# Binding a charged surface on a Corallococcus protein

A surface rich in glutamate and arginine is difficult to bind: its charges are well served by water, and a binder that covers them must offer something in return. The site here, on a beta-lactamase hydrolase domain-containing protein from Corallococcus, mixes such residues with small nonpolar patches.

Target sequence: MATERIKLGERWTVELSQPTRERVEALAAEGFRSLVNLRTSEEVGQALSPDEEGAVARQHGLQYLHMPVPPSNLGTEAARKFDEAVARLPAPTLVHCASGRRAGLLTLTQVARAEGLSGDDAVARAERLGIELNDQAKSILRQYADGEGRR

Starting nanobody (VHH): QVQLVESGGGLVQAGGSLRLSCAASGSSYRIYFAGWYRQAPGKERELVAAIASNGITSYADSVKGRFTISRDNAKNTVYLQMNSLKPEDTAVYYCNFLLGREGRILERLLDYWGKGTPVTVSS

Modelled complex:
């Protein structure tokens, strides 16, 4: 069936599923420079393990980052670590997890800081884009967007 | 619903040429990305040629210089010209489109695959 992605400016695209091997092979040809995988190695239902995905990505000219983020570890600390981990990745970057919720939240934290969005504006942006955020995720986004260290 | 229709496969002797086509039927979508993949018996499916929305093409090393991908946006059709064919090119060839719906271009893309068209290159 069809998969969906959400483009967030020129730098970021959030994949709302997990890419297949064939899709990873094509990302550089689609114009991406980097691929970020937020799944843990222990998650079930992975078409490629994070290591296998990285091997394919690098073979096809992508920079690859595996930053495992268990759903229970989502928070402003995960957003800060994400900020640090992606700082030197060349754009455009595709970010994925299993279903897109972790990828959407963490990428939105970066967009909110880069654009100077308030927490409320960042949450409203997510809703307009169709990025699903539960109450905890909205709170994380608000806290990070409104917090100290705003860029 | 979109369906992809592949054509142009078949049997050809080494050194020969074939032109594959893949058309998206019945849609108001635009092609954001198109690729041709191939799968030989016992092997993984591999990307052999791709064309991005901006027209930039890329090719697997094994086909570079022999295969050319092109597209006709008015017909929502993508072509793979395969020249100087070798027995190693024998495979089922699949087209893949990422389609963007008008009014939502680049924000939401749909990933569609053809059913595959066999190509056999005899020596």

All structures and changes in binding described here are computed, and none has been checked by experiment. Numbering is sequential along each chain, not by an antibody scheme. Each mutation is made in the parent, the best nanobody so far.

## The helix-facing surface and CDR3

Changing leucine 98 to glutamate would probably compromise binding severely. In the parent, this CDR3 leucine rests against the target's helix at Arg23 and Glu30. The mutant yields no reliable pose, but a carboxylate here may be costly to bury and repelled by Glu30.

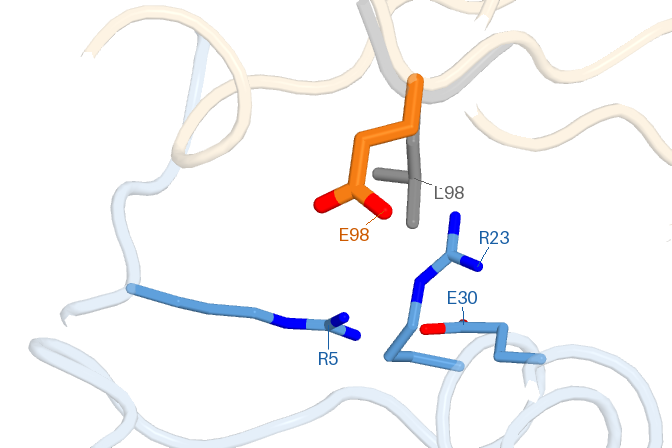
Leucine 98 to glutamate, overlaid on the parent's pose, with the old side chain gray, the new one orange, and target Arg5, Arg23 and Glu30 blue. Only one of the repeated predictions is pictured each time, with dashes for its possible hydrogen bonds; the text counts only contacts that most of the models share.

In predicted binding, leucine 106 to glutamate is neither a gain nor a loss. This CDR3 leucine has no consistent partner, and glutamate only grazes target Lys7, so little seems to be at stake. The parent keeps leucine.

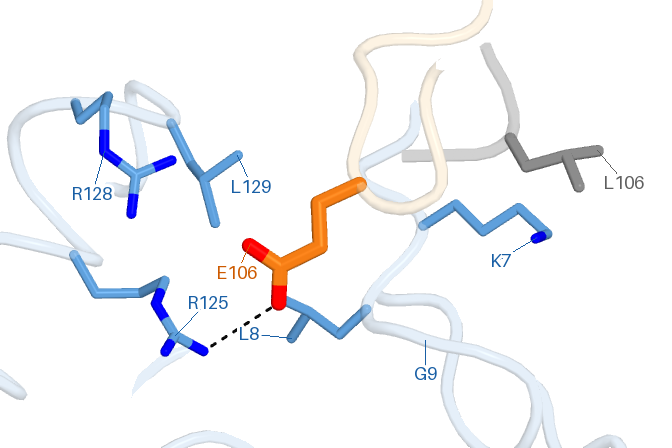
Leucine 106 to glutamate near target Lys7, Arg128 and Leu129, with the parent overlaid on the mutant's pose.

With alanine 50 changed to leucine, the modelled complex appears far less stable than the parent's. This CDR2 alanine just reaches target Ala29, and the mutant has no dependable pose. There is probably too little room for a larger side chain.

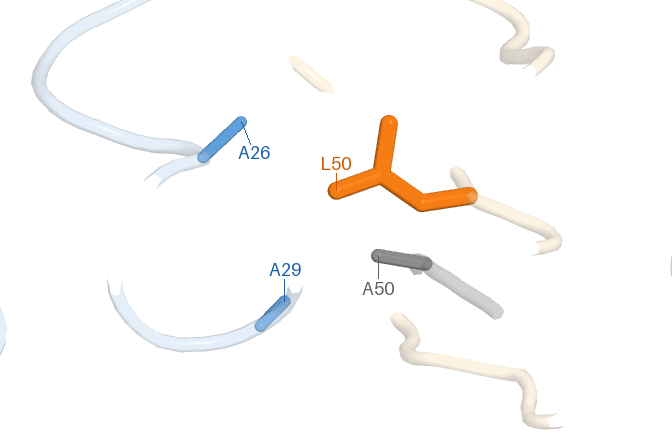
Alanine 50 to leucine, with target Ala26 and Ala29.

Mutating leucine 98 to aspartate would probably weaken binding greatly. Leucine's packing against target Arg23 and Glu30 again gives way to an uncertain pose. Both acids fare badly, suggesting that the nearby arginine cannot compensate for lost nonpolar contact.

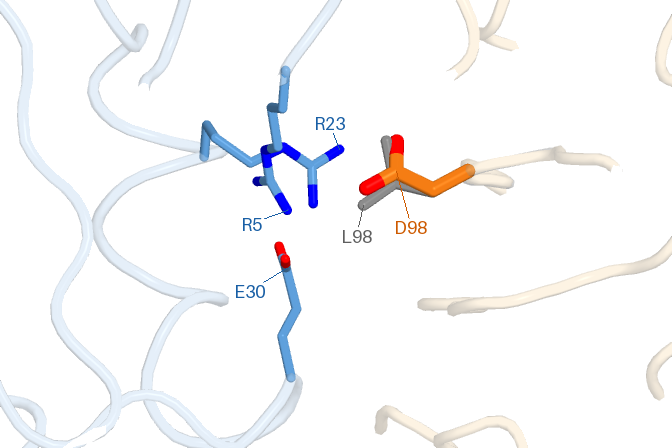
Leucine 98 to aspartate, overlaid on the parent's pose, with target Arg5, Arg23 and Glu30.

For computed binding, asparagine 96 to arginine is a large step backward. This CDR3 asparagine hydrogen-bonds to target Arg23, whereas the mutant cannot be placed with confidence. Arginine plausibly crowds the spot and sets one positive charge against another.

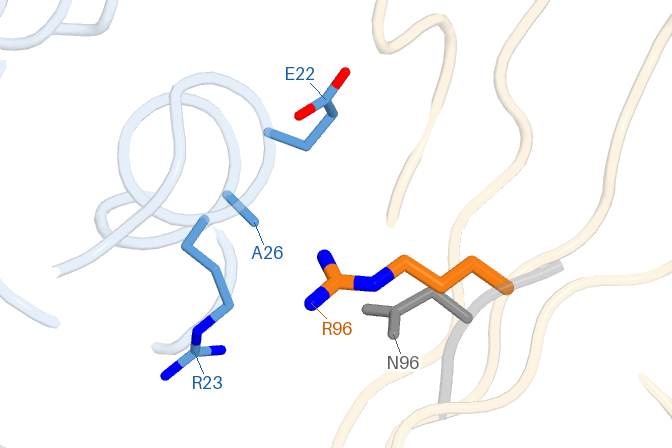
Asparagine 96 to arginine, with target Glu22, Arg23 and Ala26.

Carrying phenylalanine 33 to valine, the predicted complex looks much less stable. The CDR1 ring covers target Ala26, Ala29 and Glu30, where the small alanines leave the helix open to close approach. Valine gives no trustworthy pose and is probably too short to span this patch.

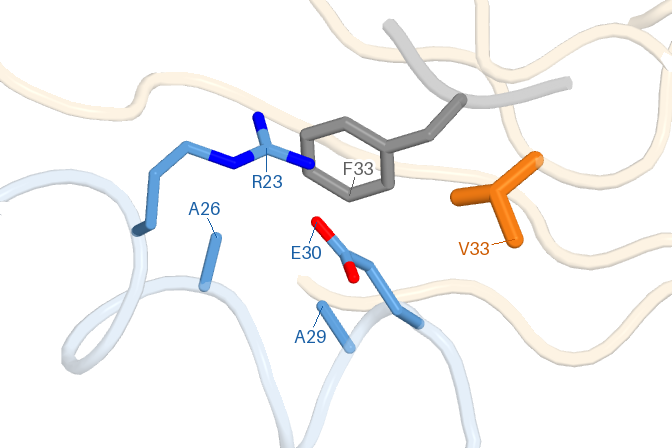
Phenylalanine 33 to valine, with target Ala26, Ala29 and Glu30.

Changing alanine 52 to asparagine is expected to improve binding. Where the CDR2 alanine only brushes target Ala29, asparagine hydrogen-bonds to that residue's backbone and lies against target Glu30. Its neutral amide seems to supply a polar partner without adding charge. This mutant becomes the parent.

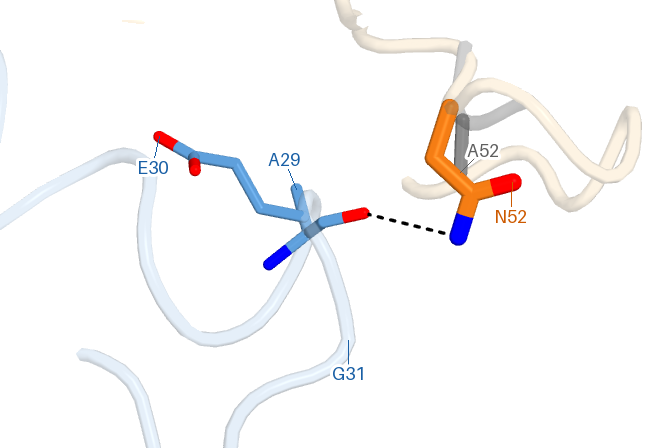
Alanine 52 to asparagine, with target Ala29, Glu30 and Gly31.

## CDR3 and the target's N-terminal segment

In predicted binding, leucine 109 to tyrosine is an improvement over the parent. Both residues form a backbone hydrogen bond with target Thr3 and lean on target Arg5, but tyrosine also packs against Thr3. Elsewhere, binder Tyr32 gains contact with target Glu30. The broad ring may cover the extended target chain better, and it is carried forward.

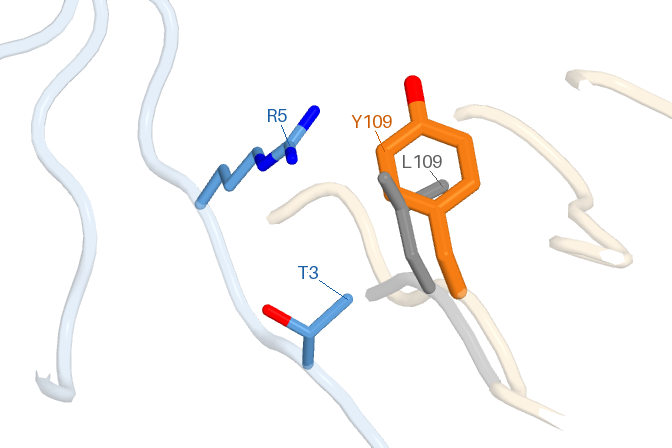
Leucine 109 to tyrosine, with target Thr3 and Arg5.

With arginine 108 changed to phenylalanine, the modelled complex appears less stable. The ring preserves contact with target Ala2 and Glu4 but cannot replace arginine's salt bridge to Glu4. A new contact between binder Glu107 and target Lys7 apparently does not make up the difference, and arginine stays.

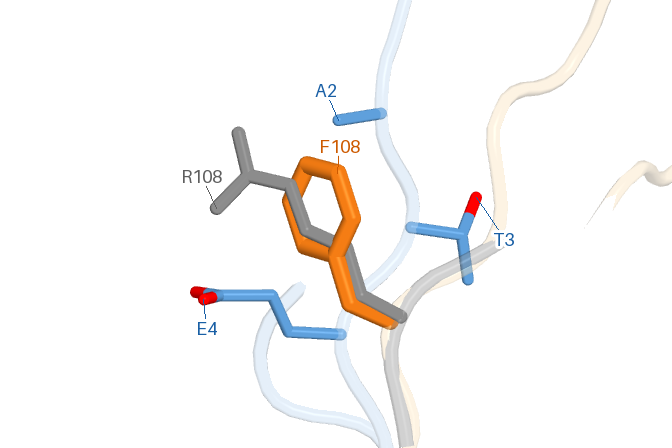
Arginine 108 to phenylalanine, with target Ala2, Thr3 and Glu4.

Mutating leucine 110 to arginine is predicted to strengthen binding. Leucine touches target Ala2, while arginine lies against target Glu4, and the pose shifts. Binder Arg45 gains a salt bridge to target Glu22, binder Leu98 recovers contact with target Glu30, and binder Glu107 pairs backbones with target Lys7. In exchange, binder Tyr32 leaves target Glu30, binder Phe33 leaves target Ala26, and binder Tyr37 loses its hydrogen bond to the target's Glu22 backbone.

A positive charge near Glu4 may help, though Arg110 itself forms no salt bridge, and the gain could come from the wider rearrangement. This mutant becomes the parent.

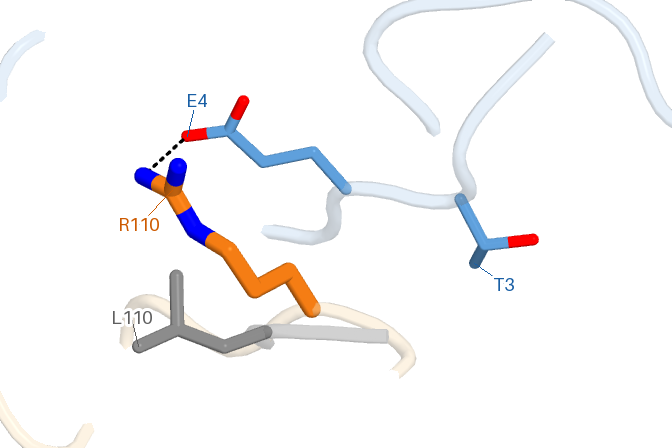
Leucine 110 to arginine near target Thr3 and Glu4, with the parent overlaid on the mutant's pose.

For computed binding, tyrosine 109 to threonine is a major setback. In the shifted parent, tyrosine pairs backbones with target Arg5, makes a further hydrogen bond to it, and packs against both Arg5 and target Thr13. Threonine keeps only the backbone pairing. Some helix contacts return, but binder Arg45 loses its salt bridge and binder Arg108 its bond to target Gly130. Although threonine generally suits strands, this position seems to need a larger side chain.

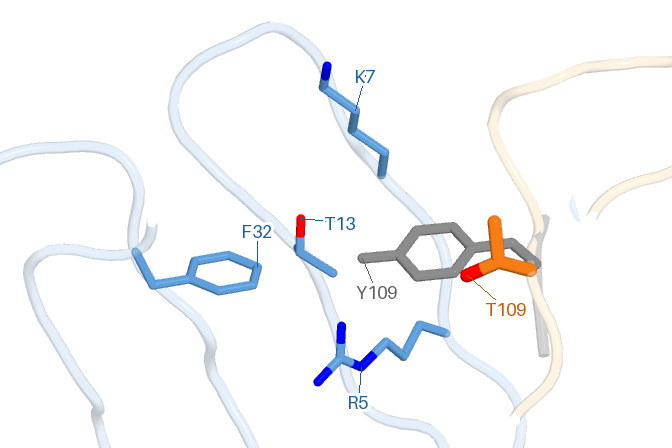
Tyrosine 109 to threonine, with target Arg5, Lys7, Thr13 and Phe32.

## Around the target's Ala29 and Glu30

Carrying asparagine 52 to glycine, the predicted complex appears less stable. In the current pose, asparagine rests on target Glu30 without its earlier hydrogen bond. Glycine scarcely reaches target Ala29, and binder Ile105 loses contact with target Leu129. Like alanine, glycine is probably too small to engage Glu30.

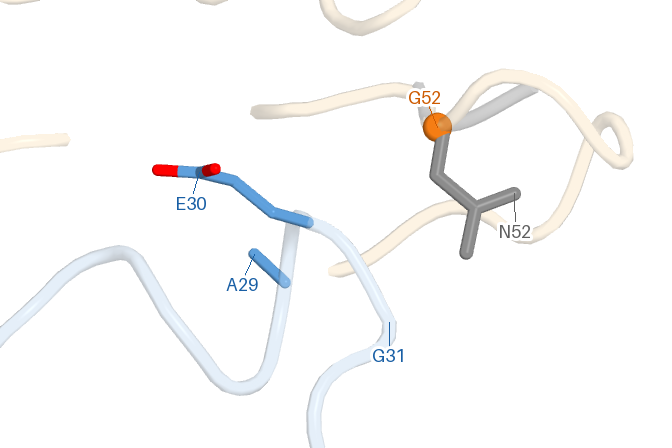
Asparagine 52 to glycine, with target Ala29, Glu30 and Gly31.

Changing phenylalanine 33 to leucine would probably impair binding badly. The ring touches target Ala29 and Glu30, while leucine reaches only Glu30. Binder Asn52 and Leu98 also lose their hold on that glutamate, although the framework gains contacts. Together with valine, this suggests that a broad, flat shape matters beyond hydrophobicity alone.

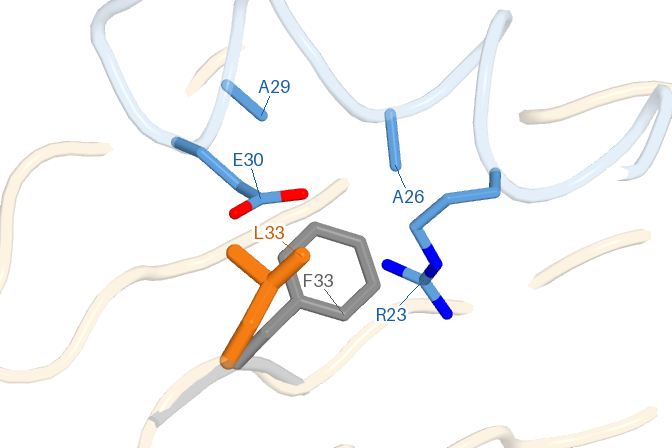
Phenylalanine 33 to leucine near target Ala26, Ala29 and Glu30, with the parent overlaid on the mutant's pose.

In predicted binding, serine 58 to threonine leaves the design level with the parent. The added methyl group turns a glancing CDR2 contact with target Ala29 into packing, perhaps over too small an area to matter. Serine is retained.

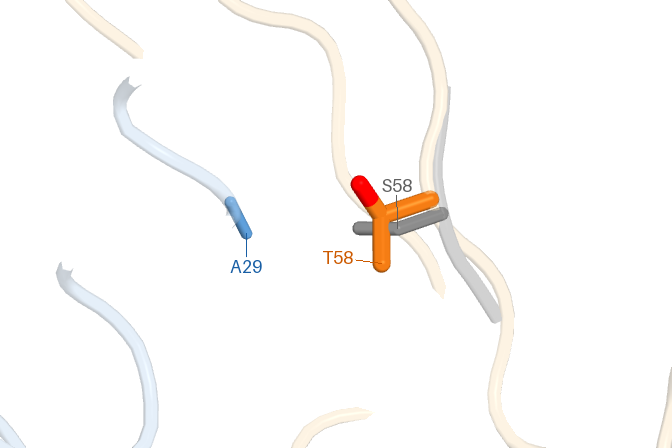
Serine 58 to threonine, with target Ala29.

With alanine 50 changed to serine, the modelled complex looks less stable. Both residues only skim target Ala29, while binder Leu106 replaces Ile105 against target Leu129. These contacts do not explain the loss, though a hydroxyl may be poorly accommodated in a tight nonpolar space.

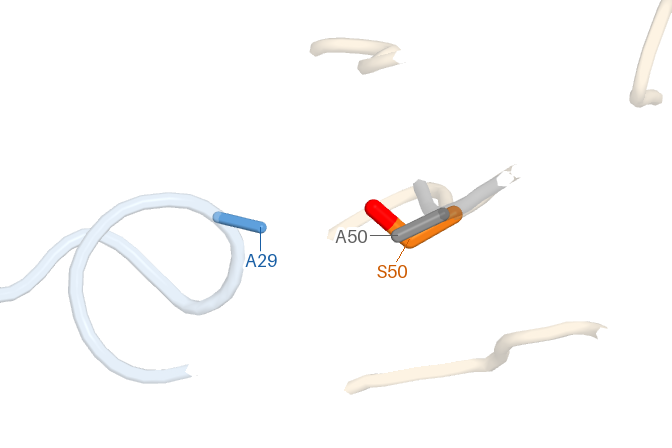
Alanine 50 to serine, with target Ala29.

## CDR3 near the target's Leu129

Mutating isoleucine 105 to glycine would probably leave binding about the same. Isoleucine sits against target Leu129, and glycine makes no lasting contact, so this packing appears dispensable. The parent is unchanged.

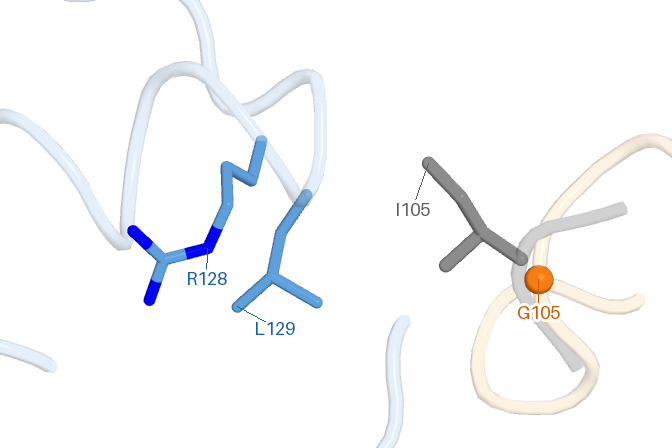
Isoleucine 105 to glycine, with target Arg128 and Leu129.

For computed binding, arginine 108 to tyrosine is a long step backward. Arginine now forms a salt bridge with target Glu4, touches target Ile6, and hydrogen-bonds to the target backbone at Leu129 and Gly130. Tyrosine merely rests on Glu4. The pose shifts, restoring some helix contacts but separating binder Asn52 and Leu98 from target Glu30 and breaking binder Glu107's backbone bond to target Lys7. Neither aromatic replacement offers arginine's charge and hydrogen-bonding capacity, which likely explains both losses.

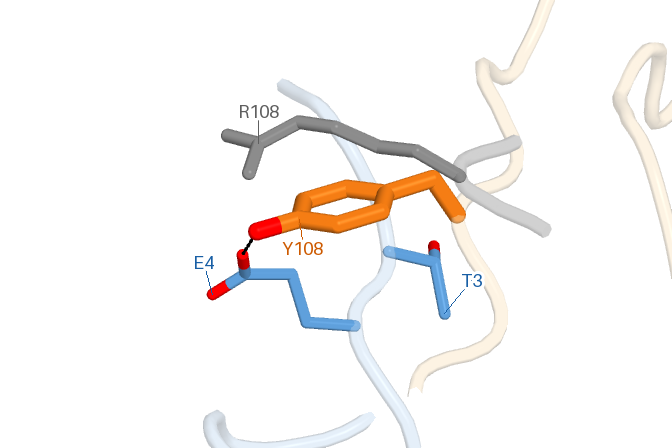
Arginine 108 to tyrosine near target Thr3 and Glu4, with the parent overlaid on the mutant's pose.

## The interface as a whole

The best design carries alanine 52 to asparagine, leucine 109 to tyrosine and leucine 110 to arginine. It is predicted to bind far better than the starting nanobody, with a confidently modelled interface.

Its sequence: QVQLVESGGGLVQAGGSLRLSCAASGSSYRIYFAGWYRQAPGKERELVAAINSNGITSYADSVKGRFTISRDNAKNTVYLQMNSLKPEDTAVYYCNFLLGREGRILERYRDYWGKGTPVTVSS

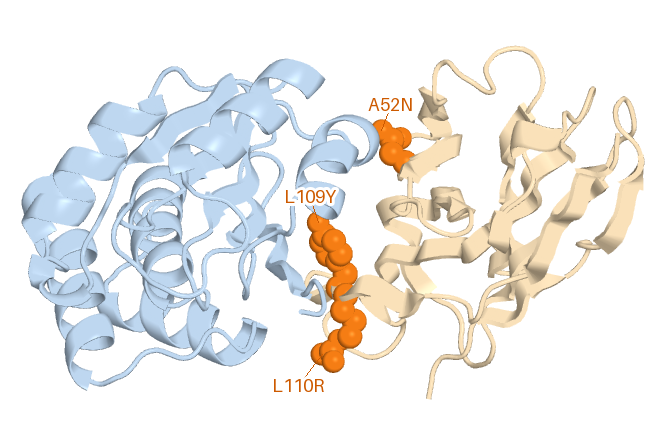
The whole final complex, with the target pale blue, the binder pale orange, and the side chains changed from the start as orange spheres.

Against the target's helix, the predictions favor an aromatic ring at binder position 33, a nonpolar leucine at 98, neutral amides at 52 and 96, and a small nonpolar residue at 50. Framework Arg45 adds a salt bridge to target Glu22.

Along the target's N-terminal segment, they favor a CDR3 whose backbone at 107, 109 and 111 pairs with target Lys7, Arg5 and Thr3. The preferred side chains are arginine at 108 and 110, beside target Glu4, and a broad tyrosine at 109, over target Arg5 and Thr13.

In the binder, the predictions disfavor acids at 98, arginine at 96, added bulk or polarity at 50, aromatics at 108, and smaller side chains at 33, 52 and 109. Positions 58, 105 and 106 tolerate the mutations tried, so gaining or losing a contact need not change predicted binding.